User: How can a small helical protein grip a surface where greasy side chains lie among polar and acidic ones? The target is the ascorbate-specific PTS system EIIA component from Atopobiaceae, and the binder is an 82-residue minibinder.

Target sequence: MLLSQLYELRHYNLVDGPLTWRDALREGIKPLVADGSVEEVYADCLIRNVEKHGPYIVLIPGVAMPHAVEGAVGTNREAISFMRVKQPVHFGAKDDPDTTAQIFFTLSDVDAASHLTNMQHLAAVMSNEEVVEKLSKIESPEELLEIDKLVGDE

Starting binder: MSRKFKTPVEIILRYVANGGATPEDFDRLTKGDLEKLERLLKGAIELFKEEIERAESPEERKRLKEKLEEYKKRLEEVRRRQ

In silico complex, binder last:
């Protein structure tokens, strides 16, 4: 459901890296900039939030969910984008898995109800270890459709 | 009848969305997990505040304020566990 929707909307990108965490945040919004869901300045907002609050966006080892907790600008529509970076992105020490990510689900939030619905969808994805492993190894966007079959009910 | 384990990230995201975590759910969360949950609740609260400011009907504004108060209570519950 979620992953197939991202495929259909072209809300994805596959990148090799290496990327600094700041460049990863900029790279992760590109599919949303492409269709007008966000403005380029939204990346500046995401970077400021991480600089101020630390890398709270790394929810589990290997997976980050970039989103603004304050001062959101440039969010035109409710949207999610998926990015996989082959080389892990480090928000902290390189040997700290709690601040390292290869998978990014970047959120643009314009209303609370949609934001909370997206939390339910992401809970189903991120709680499935097989799904997370397959996403970290994804090599073509079409695999999103197959991986989505593993997520189950959302 | 099989039973599925809830992972910490599932607990965090579903609590933000719906509330209602059990004491057993909270016992699975580390201090770091509770900090992440607190940040997510603060983010949701900010979204509700922004939406209240731009709400155009008294009925919508009232509904949003009720949800905001519920989220403030969730935030307080999480803070008490830290």
């Amino acid at each position: 459901m979620l992953l197939s929707q991202l495929y259909e909307l072209r809300h994805y990108n596959l990148v090799d890296g290496p990327l600094t965490w700041r460049d990863a945040l900029r790279e992760g919004i590109k599919p949303l900039v492409a269709d007008g869901s966000v403005e380029e300045v939204y990346a500046d907002c995401l970077i400021r939030n991480v600089e101020k609050h630390g890398p709270y966006i790394v929810l589990i080892p290997g997976v980050a969910m970039p989103h603004a907790v304050e001062g959101a600008v440039g969010t035109n529509r409710e949207a999610i984008s998926f990015m996989r970076v082959k080389q892990p992105v480090h928000f902290g020490a390189k040997d700290d898995p709690d601040t390292t990510a290869q998978i990014f689900f970047t959120l643009s939030d314009v209303d609370a109800a949609s934001h909370l619905t997206n939390m339910q969808h992401l809970a189903a994805v991120m709680s499935n270890e097989e799904v997370v492993e397959k996403l970290s190894k994804i090599e073509s966007p079409e695999e999103l459709l197959e991986i989505d079959k593993l997520v189950g009910d959302e | 009848m099989s039973r599925k384990f809830k992972t910490p990230v599932e607990i965090i995201l579903r609590y933000v969305a719906n509330g209602g975590a059990t004491p057993e759910d909270f016992d699975r969360l580390t201090k770091g997990d509770l900090e992440k949950l607190e940040r997510l609740l603060k983010g949701a609260i900010e979204l509700f505040k922004e939406e209240i400011e731009r709400a155009e009907s008294p009925e919508e504004r009232k509904r949003l304020k009720e949800k905001l108060e519920e989220y403030k209570k969730r935030l307080e519950e999480v803070r008490r566990r830290q």

Advisor: It has to cover nonpolar surface without stranding polar groups away from water. The binder's first helix lies against target Leu59, Ile60 and the helical stretch from Leu116 to Ser127. Its third helix runs from target His53 and Tyr56 to the loop carrying Asp109 and Asp111. All structures and outcomes here are computed predictions, with no assay behind them.

User: Is p.Arg39Ile predicted to hurt binding?

Advisor: No, it is predicted to help. In the third helix, Arg39 hydrogen-bonds to target His53 and rests against Tyr56. Isoleucine gives up His53, keeps Tyr56 and reaches Val69, suggesting that a compact nonpolar group suits this patch. Elsewhere, binder Val16 gains target Met119, and binder Lys36 loses Leu59. This mutant becomes the running best.

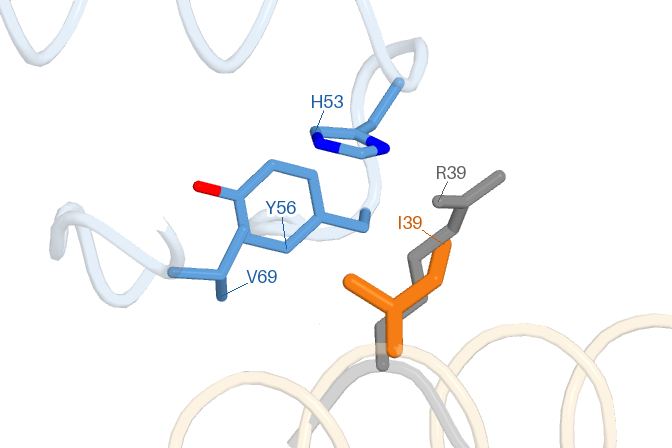
The p.Arg39Ile site, with the old side chain gray, the new one orange, and target His53, Tyr56 and Val69 blue. Throughout, dashed lines are the polar contacts of just the one model drawn; a bond that most other predictions lack is treated as absent in the text.

User: Is modelled binding impaired by p.Phe26Leu?

Advisor: No, it's preserved. Neither side chain at this second-helix position makes lasting contact with the target. Target Gln120 trades its hydrogen bond with binder Asn18 for one with the Ala17 backbone. Phe26 stays.

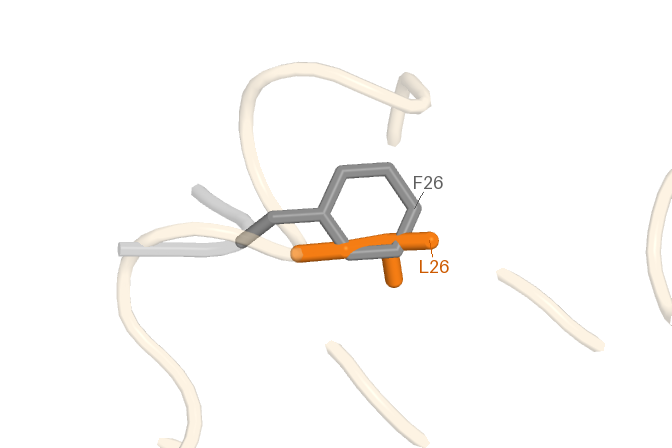
The p.Phe26Leu site, with no target residue near enough to draw.

User: Is p.Leu47Met worth synthesizing for tighter binding?

Advisor: Probably not; predicted binding looks unchanged. Leu47, in the third helix, touches target Asp109, Ala112 and His115. Methionine exchanges Asp109 for Asp111 and keeps the rest, plausibly because it is similarly sized and nonpolar. Leucine remains.

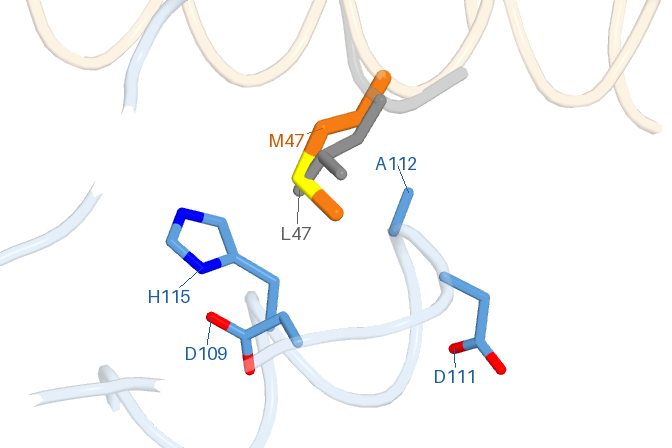
The p.Leu47Met change beside target Asp109, Asp111, Ala112 and His115.

User: Does p.Ala17Val leave predicted affinity intact?

Advisor: Yes, so alanine stays. Both residues meet target Leu116 and Gln120 from the first helix. The larger valine finds no new partner, while binder Leu13 loses target Met119 and Leu122, and Asn18 loses its hydrogen bond.

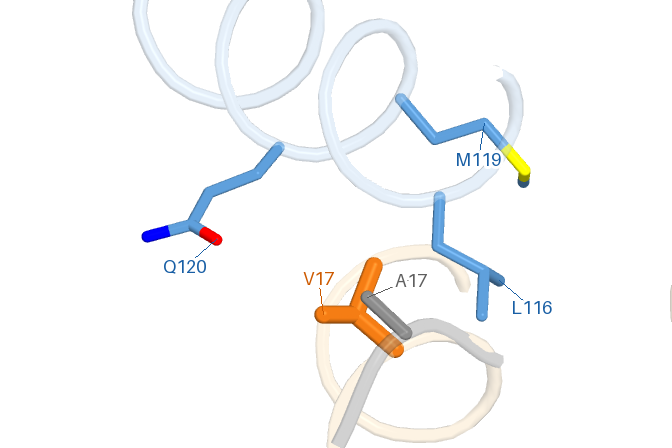
The p.Ala17Val change near target Leu116, Met119 and Gln120.

User: Describe the change in predicted affinity from p.Leu47Glu.

Advisor: It falls. Glutamate keeps target Ala112, loses His115 and brings a negative charge close to Asp109. Lost nonpolar packing and repulsion probably both contribute. The running best keeps leucine.

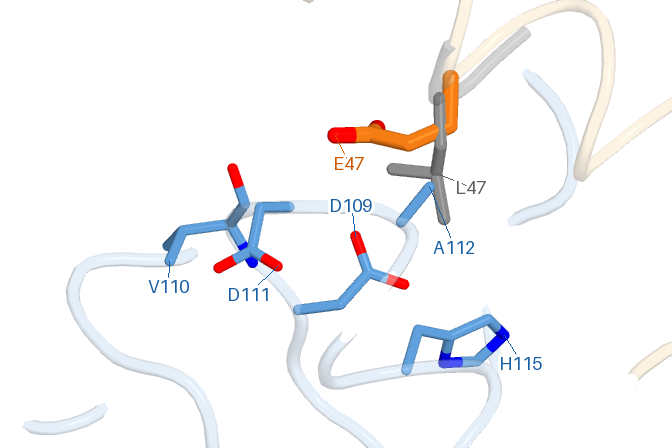
The p.Leu47Glu change with target Asp109, Asp111, Ala112 and His115.

User: Should I expect p.Val16Thr to bind better or worse than the running best?

Advisor: Neither; the prediction is about the same. Threonine has nearly valine's shape and keeps this first-helix contact with target Met119, which binder Leu40 now also touches. The hydroxyl seems tolerated, but Val16 stays.

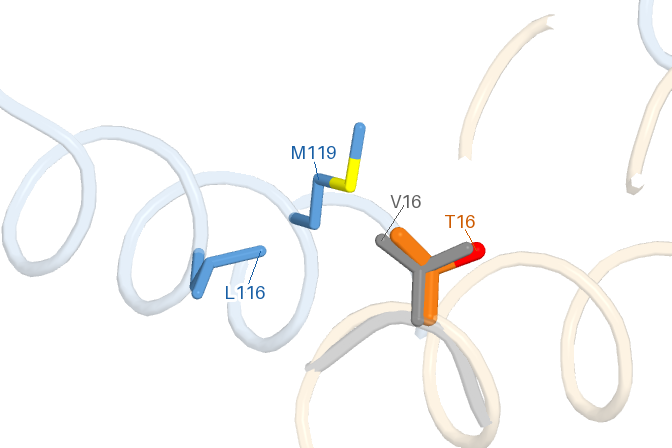
The p.Val16Thr change next to target Leu116 and Met119.

User: Does p.Leu40Val hurt binding in the model?

Advisor: No, predicted binding is essentially unchanged. This third-helix residue touches target His67 as leucine and Met119 as the shorter valine, so one contact may offset the other. Leu40 is retained.

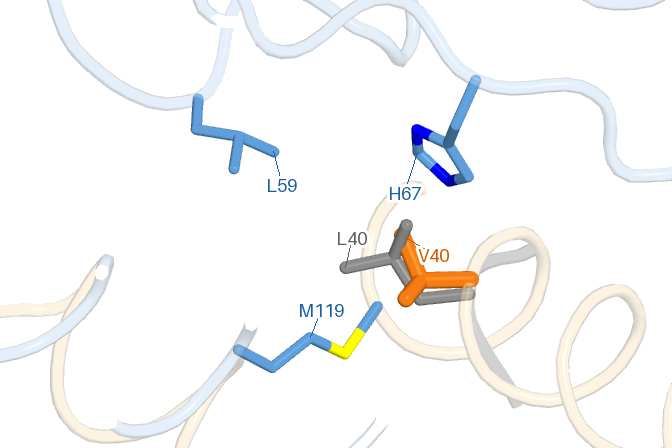
The p.Leu40Val change among target Leu59, His67 and Met119.

User: Is binding expected to suffer with p.Glu10Thr?

Advisor: No, it's predicted to be preserved. In the first helix, threonine keeps glutamate's contact with target Ser127 and adds Ala123, while binder Leu13 loses Leu122. The charge looks dispensable, though the running best keeps it.

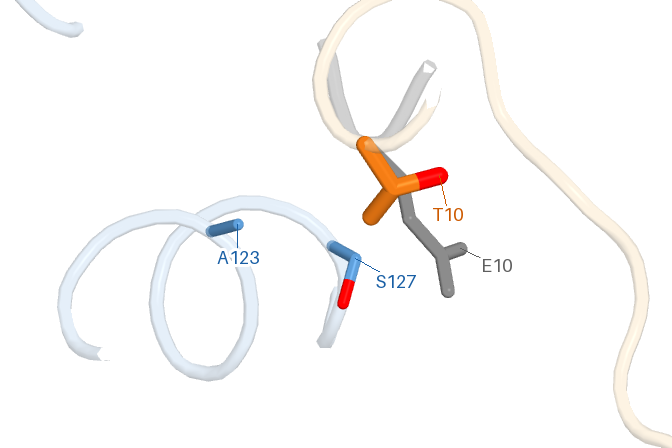
The p.Glu10Thr change facing target Ala123 and Ser127.

User: Would p.Arg54Lys be worth making?

Advisor: Probably not; computed binding is about level. Arg54, in the third helix, hydrogen-bonds to the backbone of target Val110, whereas lysine finds no stable partner. That bond apparently adds little, at least while the positive charge remains. Arginine stays.

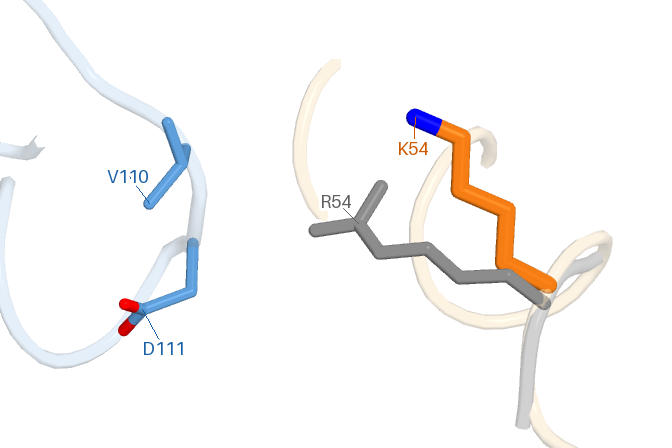
The p.Arg54Lys change near target Val110 and Asp111.

User: Does predicted affinity stay intact with p.Tyr71Gln?

Advisor: It actually increases. Tyr71, in the fourth helix, leans on target Leu116, which glutamine only grazes, and binder Val16 loses its packing against Met119. These contacts don't explain the gain, though removing a bulky ring might let the helices settle better. This mutant, carrying Ile39 and Gln71, is the new running best.

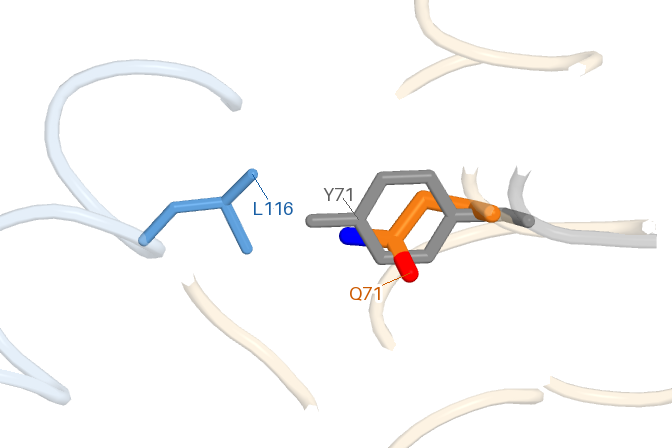
The p.Tyr71Gln change beside target Leu116.

User: What happens to predicted affinity with p.Val9Glu?

Advisor: It holds steady. Val9, in the first helix, sits against target Leu59, Ile60, Met126 and Ser127. Glutamate keeps only Ile60 and Met126, while binder Leu47 picks up Asp111. Perhaps its flexible chain covers the greasy surface and leaves the charge in water. Valine remains.

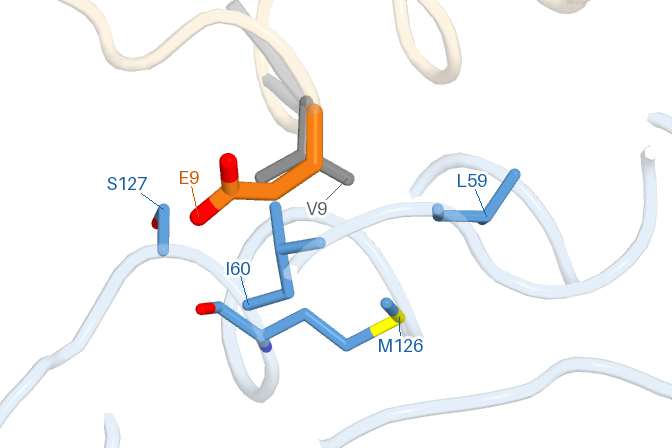
The p.Val9Glu change with target Leu59, Ile60, Met126 and Ser127.

User: I'm considering ordering p.Val16Ile. Is it predicted to be better or worse than the running best?

Advisor: Neither, it's about the same. Position 16 now only brushes target Leu116 and Met119, and isoleucine's extra carbon doesn't alter that. Binder Leu40 gains target Tyr56 without evident benefit, so Val16 stays.

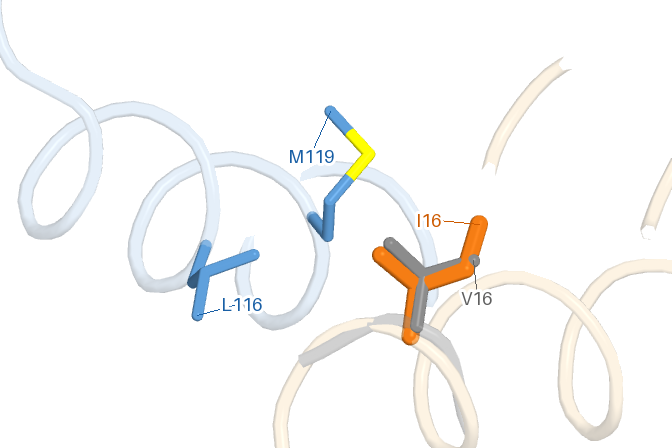
The p.Val16Ile change opposite target Leu116 and Met119.

User: Is p.Leu13Gln expected to hurt binding?

Advisor: Yes, predicted binding weakens. From the first helix, Leu13 nestles among target Leu59, Met65, Met119, Leu122 and Ala123. Glutamine hydrogen-bonds to the Ala123 backbone but loses Met65 and Leu122, and binder Arg14 loses Ala123. The bond probably cannot repay the cost of burying an amide in so greasy a pocket. Leucine is kept.

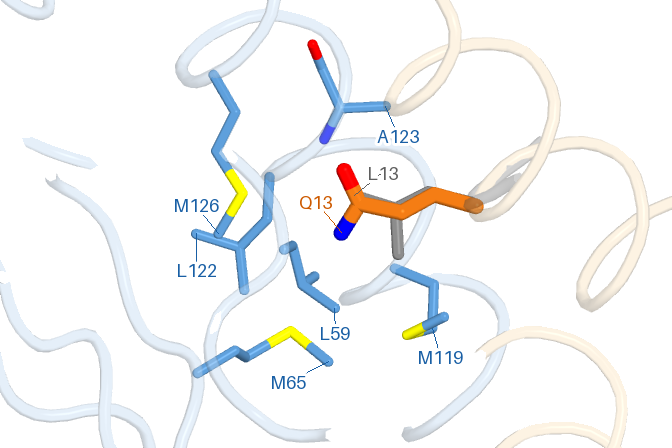
The p.Leu13Gln change amid target Leu59, Met65, Met119, Leu122 and Ala123.

User: Does p.Glu51Ser impair modelled binding?

Advisor: No, it's preserved. In the third helix, serine keeps glutamate's hydrogen bond to the target Ala112 backbone and removes a negative charge near Asp111. No gain follows, suggesting that this repulsion is mild. Glu51 stays.

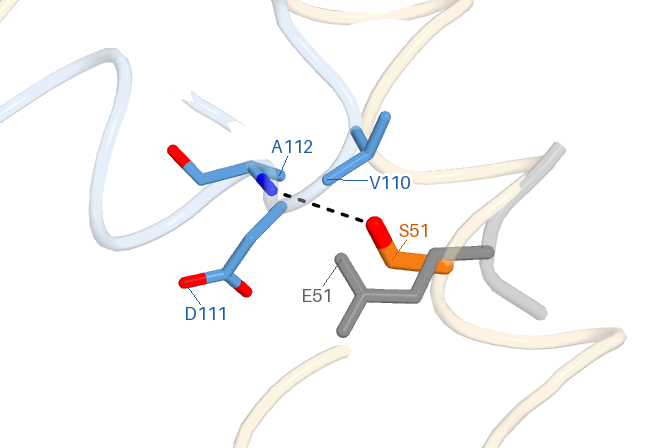
The p.Glu51Ser change by target Val110, Asp111 and Ala112.

User: If I want tighter binding, is p.Asn18Ser worth a synthesis?

Advisor: Probably not; predicted binding looks unchanged. Asn18, in the first helix, hydrogen-bonds to target Gln120, which the shorter serine scarcely reaches. Water may replace that bond at little cost. Asparagine remains.

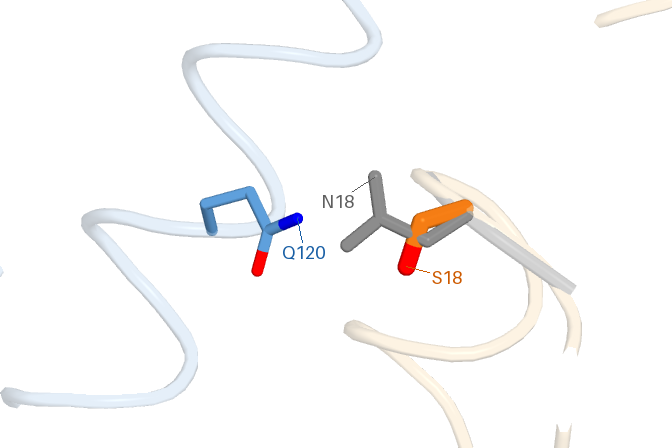
The p.Asn18Ser change near target Gln120.

User: Does p.Leu47Asp leave computed affinity intact?

Advisor: No, it drops. Aspartate holds only target Ala112, losing Asp109 and His115. Unlike glutamate, it shows no close approach between like charges, so the likely shared problem is replacing a nonpolar side chain with an acid. Leu47 stays.

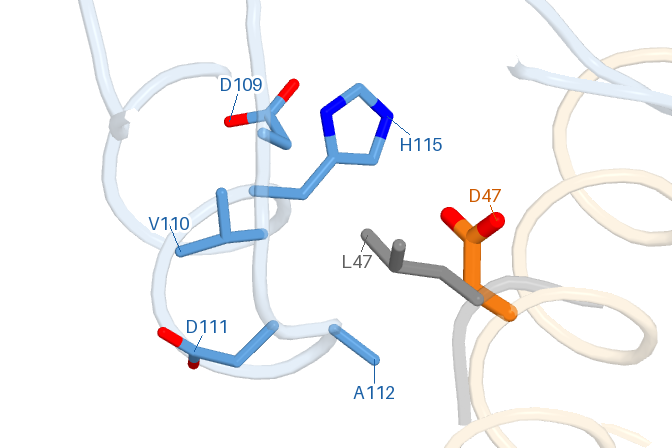
The p.Leu47Asp change alongside target Asp109, Asp111, Ala112 and His115.

User: How does predicted affinity respond to p.Lys36Glu?

Advisor: It holds steady. Lys36, in the third helix, hydrogen-bonds to the backbone of target Val58. Glutamate instead lies against Tyr56 and Leu59, which may compensate despite the reversed charge. Lysine is retained.

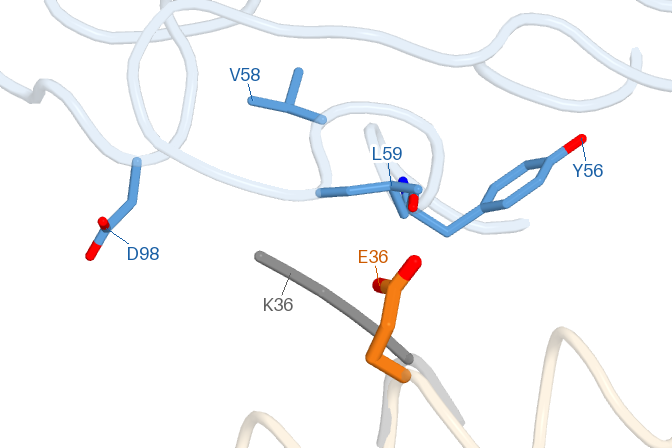
The p.Lys36Glu change with target Tyr56, Val58, Leu59 and Asp98.

User: Is p.Val9Tyr predicted to bind better or worse than the running best?

Advisor: Far worse. Tyrosine keeps target Ile60, Met126 and Ser127 and adds hydrogen bonds to the backbone of Met126 and Ser127. It loses Leu59, and binder Arg14 loses Ala123. Glutamate also loses Leu59 without penalty, so that loss alone doesn't explain the drop. The rigid ring may be too bulky for the helix to seat well. Valine stays.

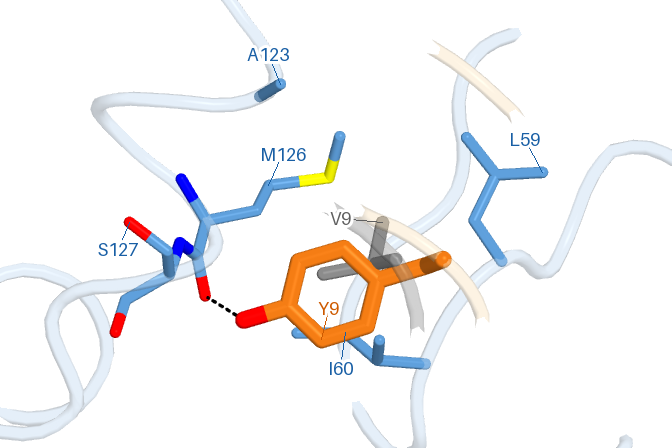
The p.Val9Tyr change against target Leu59, Ile60, Met126 and Ser127.

User: Which design is best overall?

Advisor: The one combining p.Arg39Ile and p.Tyr71Gln. It is predicted to bind far better than the starting design, and its interface is modelled with confidence.

Final binder: MSRKFKTPVEIILRYVANGGATPEDFDRLTKGDLEKLEILLKGAIELFKEEIERAESPEERKRLKEKLEEQKKRLEEVRRRQ

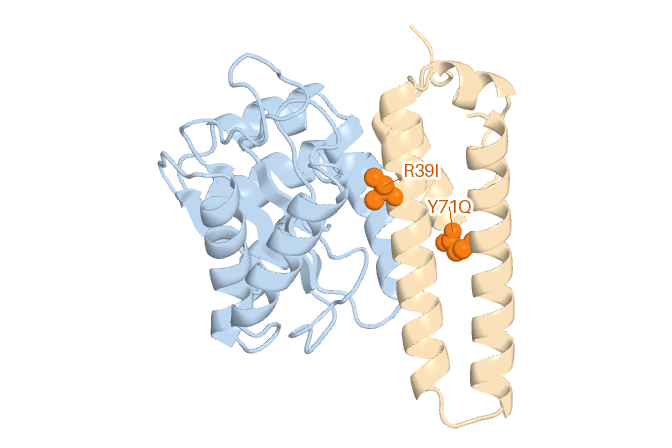
The final complex, with the target pale blue, the binder pale orange and the changed side chains Ile39 and Gln71 as orange spheres.

User: What does this target want from a binder?

Advisor: The predictions favor well-fitted nonpolar side chains at a few binder positions: leucine at 13 in the pocket around target Met65 and Leu122, isoleucine at 39 against Tyr56 and Val69, and leucine or methionine at 47 against Ala112 and His115. Binder Phe48 also covers target Ala112 and Leu116, though no mutant tests it. Position 9 accepts valine or flexible glutamate, and position 71 does better with glutamine than tyrosine.

Positions 10, 16, 17, 18, 26, 36, 40, 51 and 54 tolerate the changes tried, and the hydrogen bonds from 18, 36 and 54 each look expendable. The predictions argue against acids at 47, a polar amide at 13 and, most strongly, a bulky tyrosine at 9, even though the last two bring new hydrogen bonds.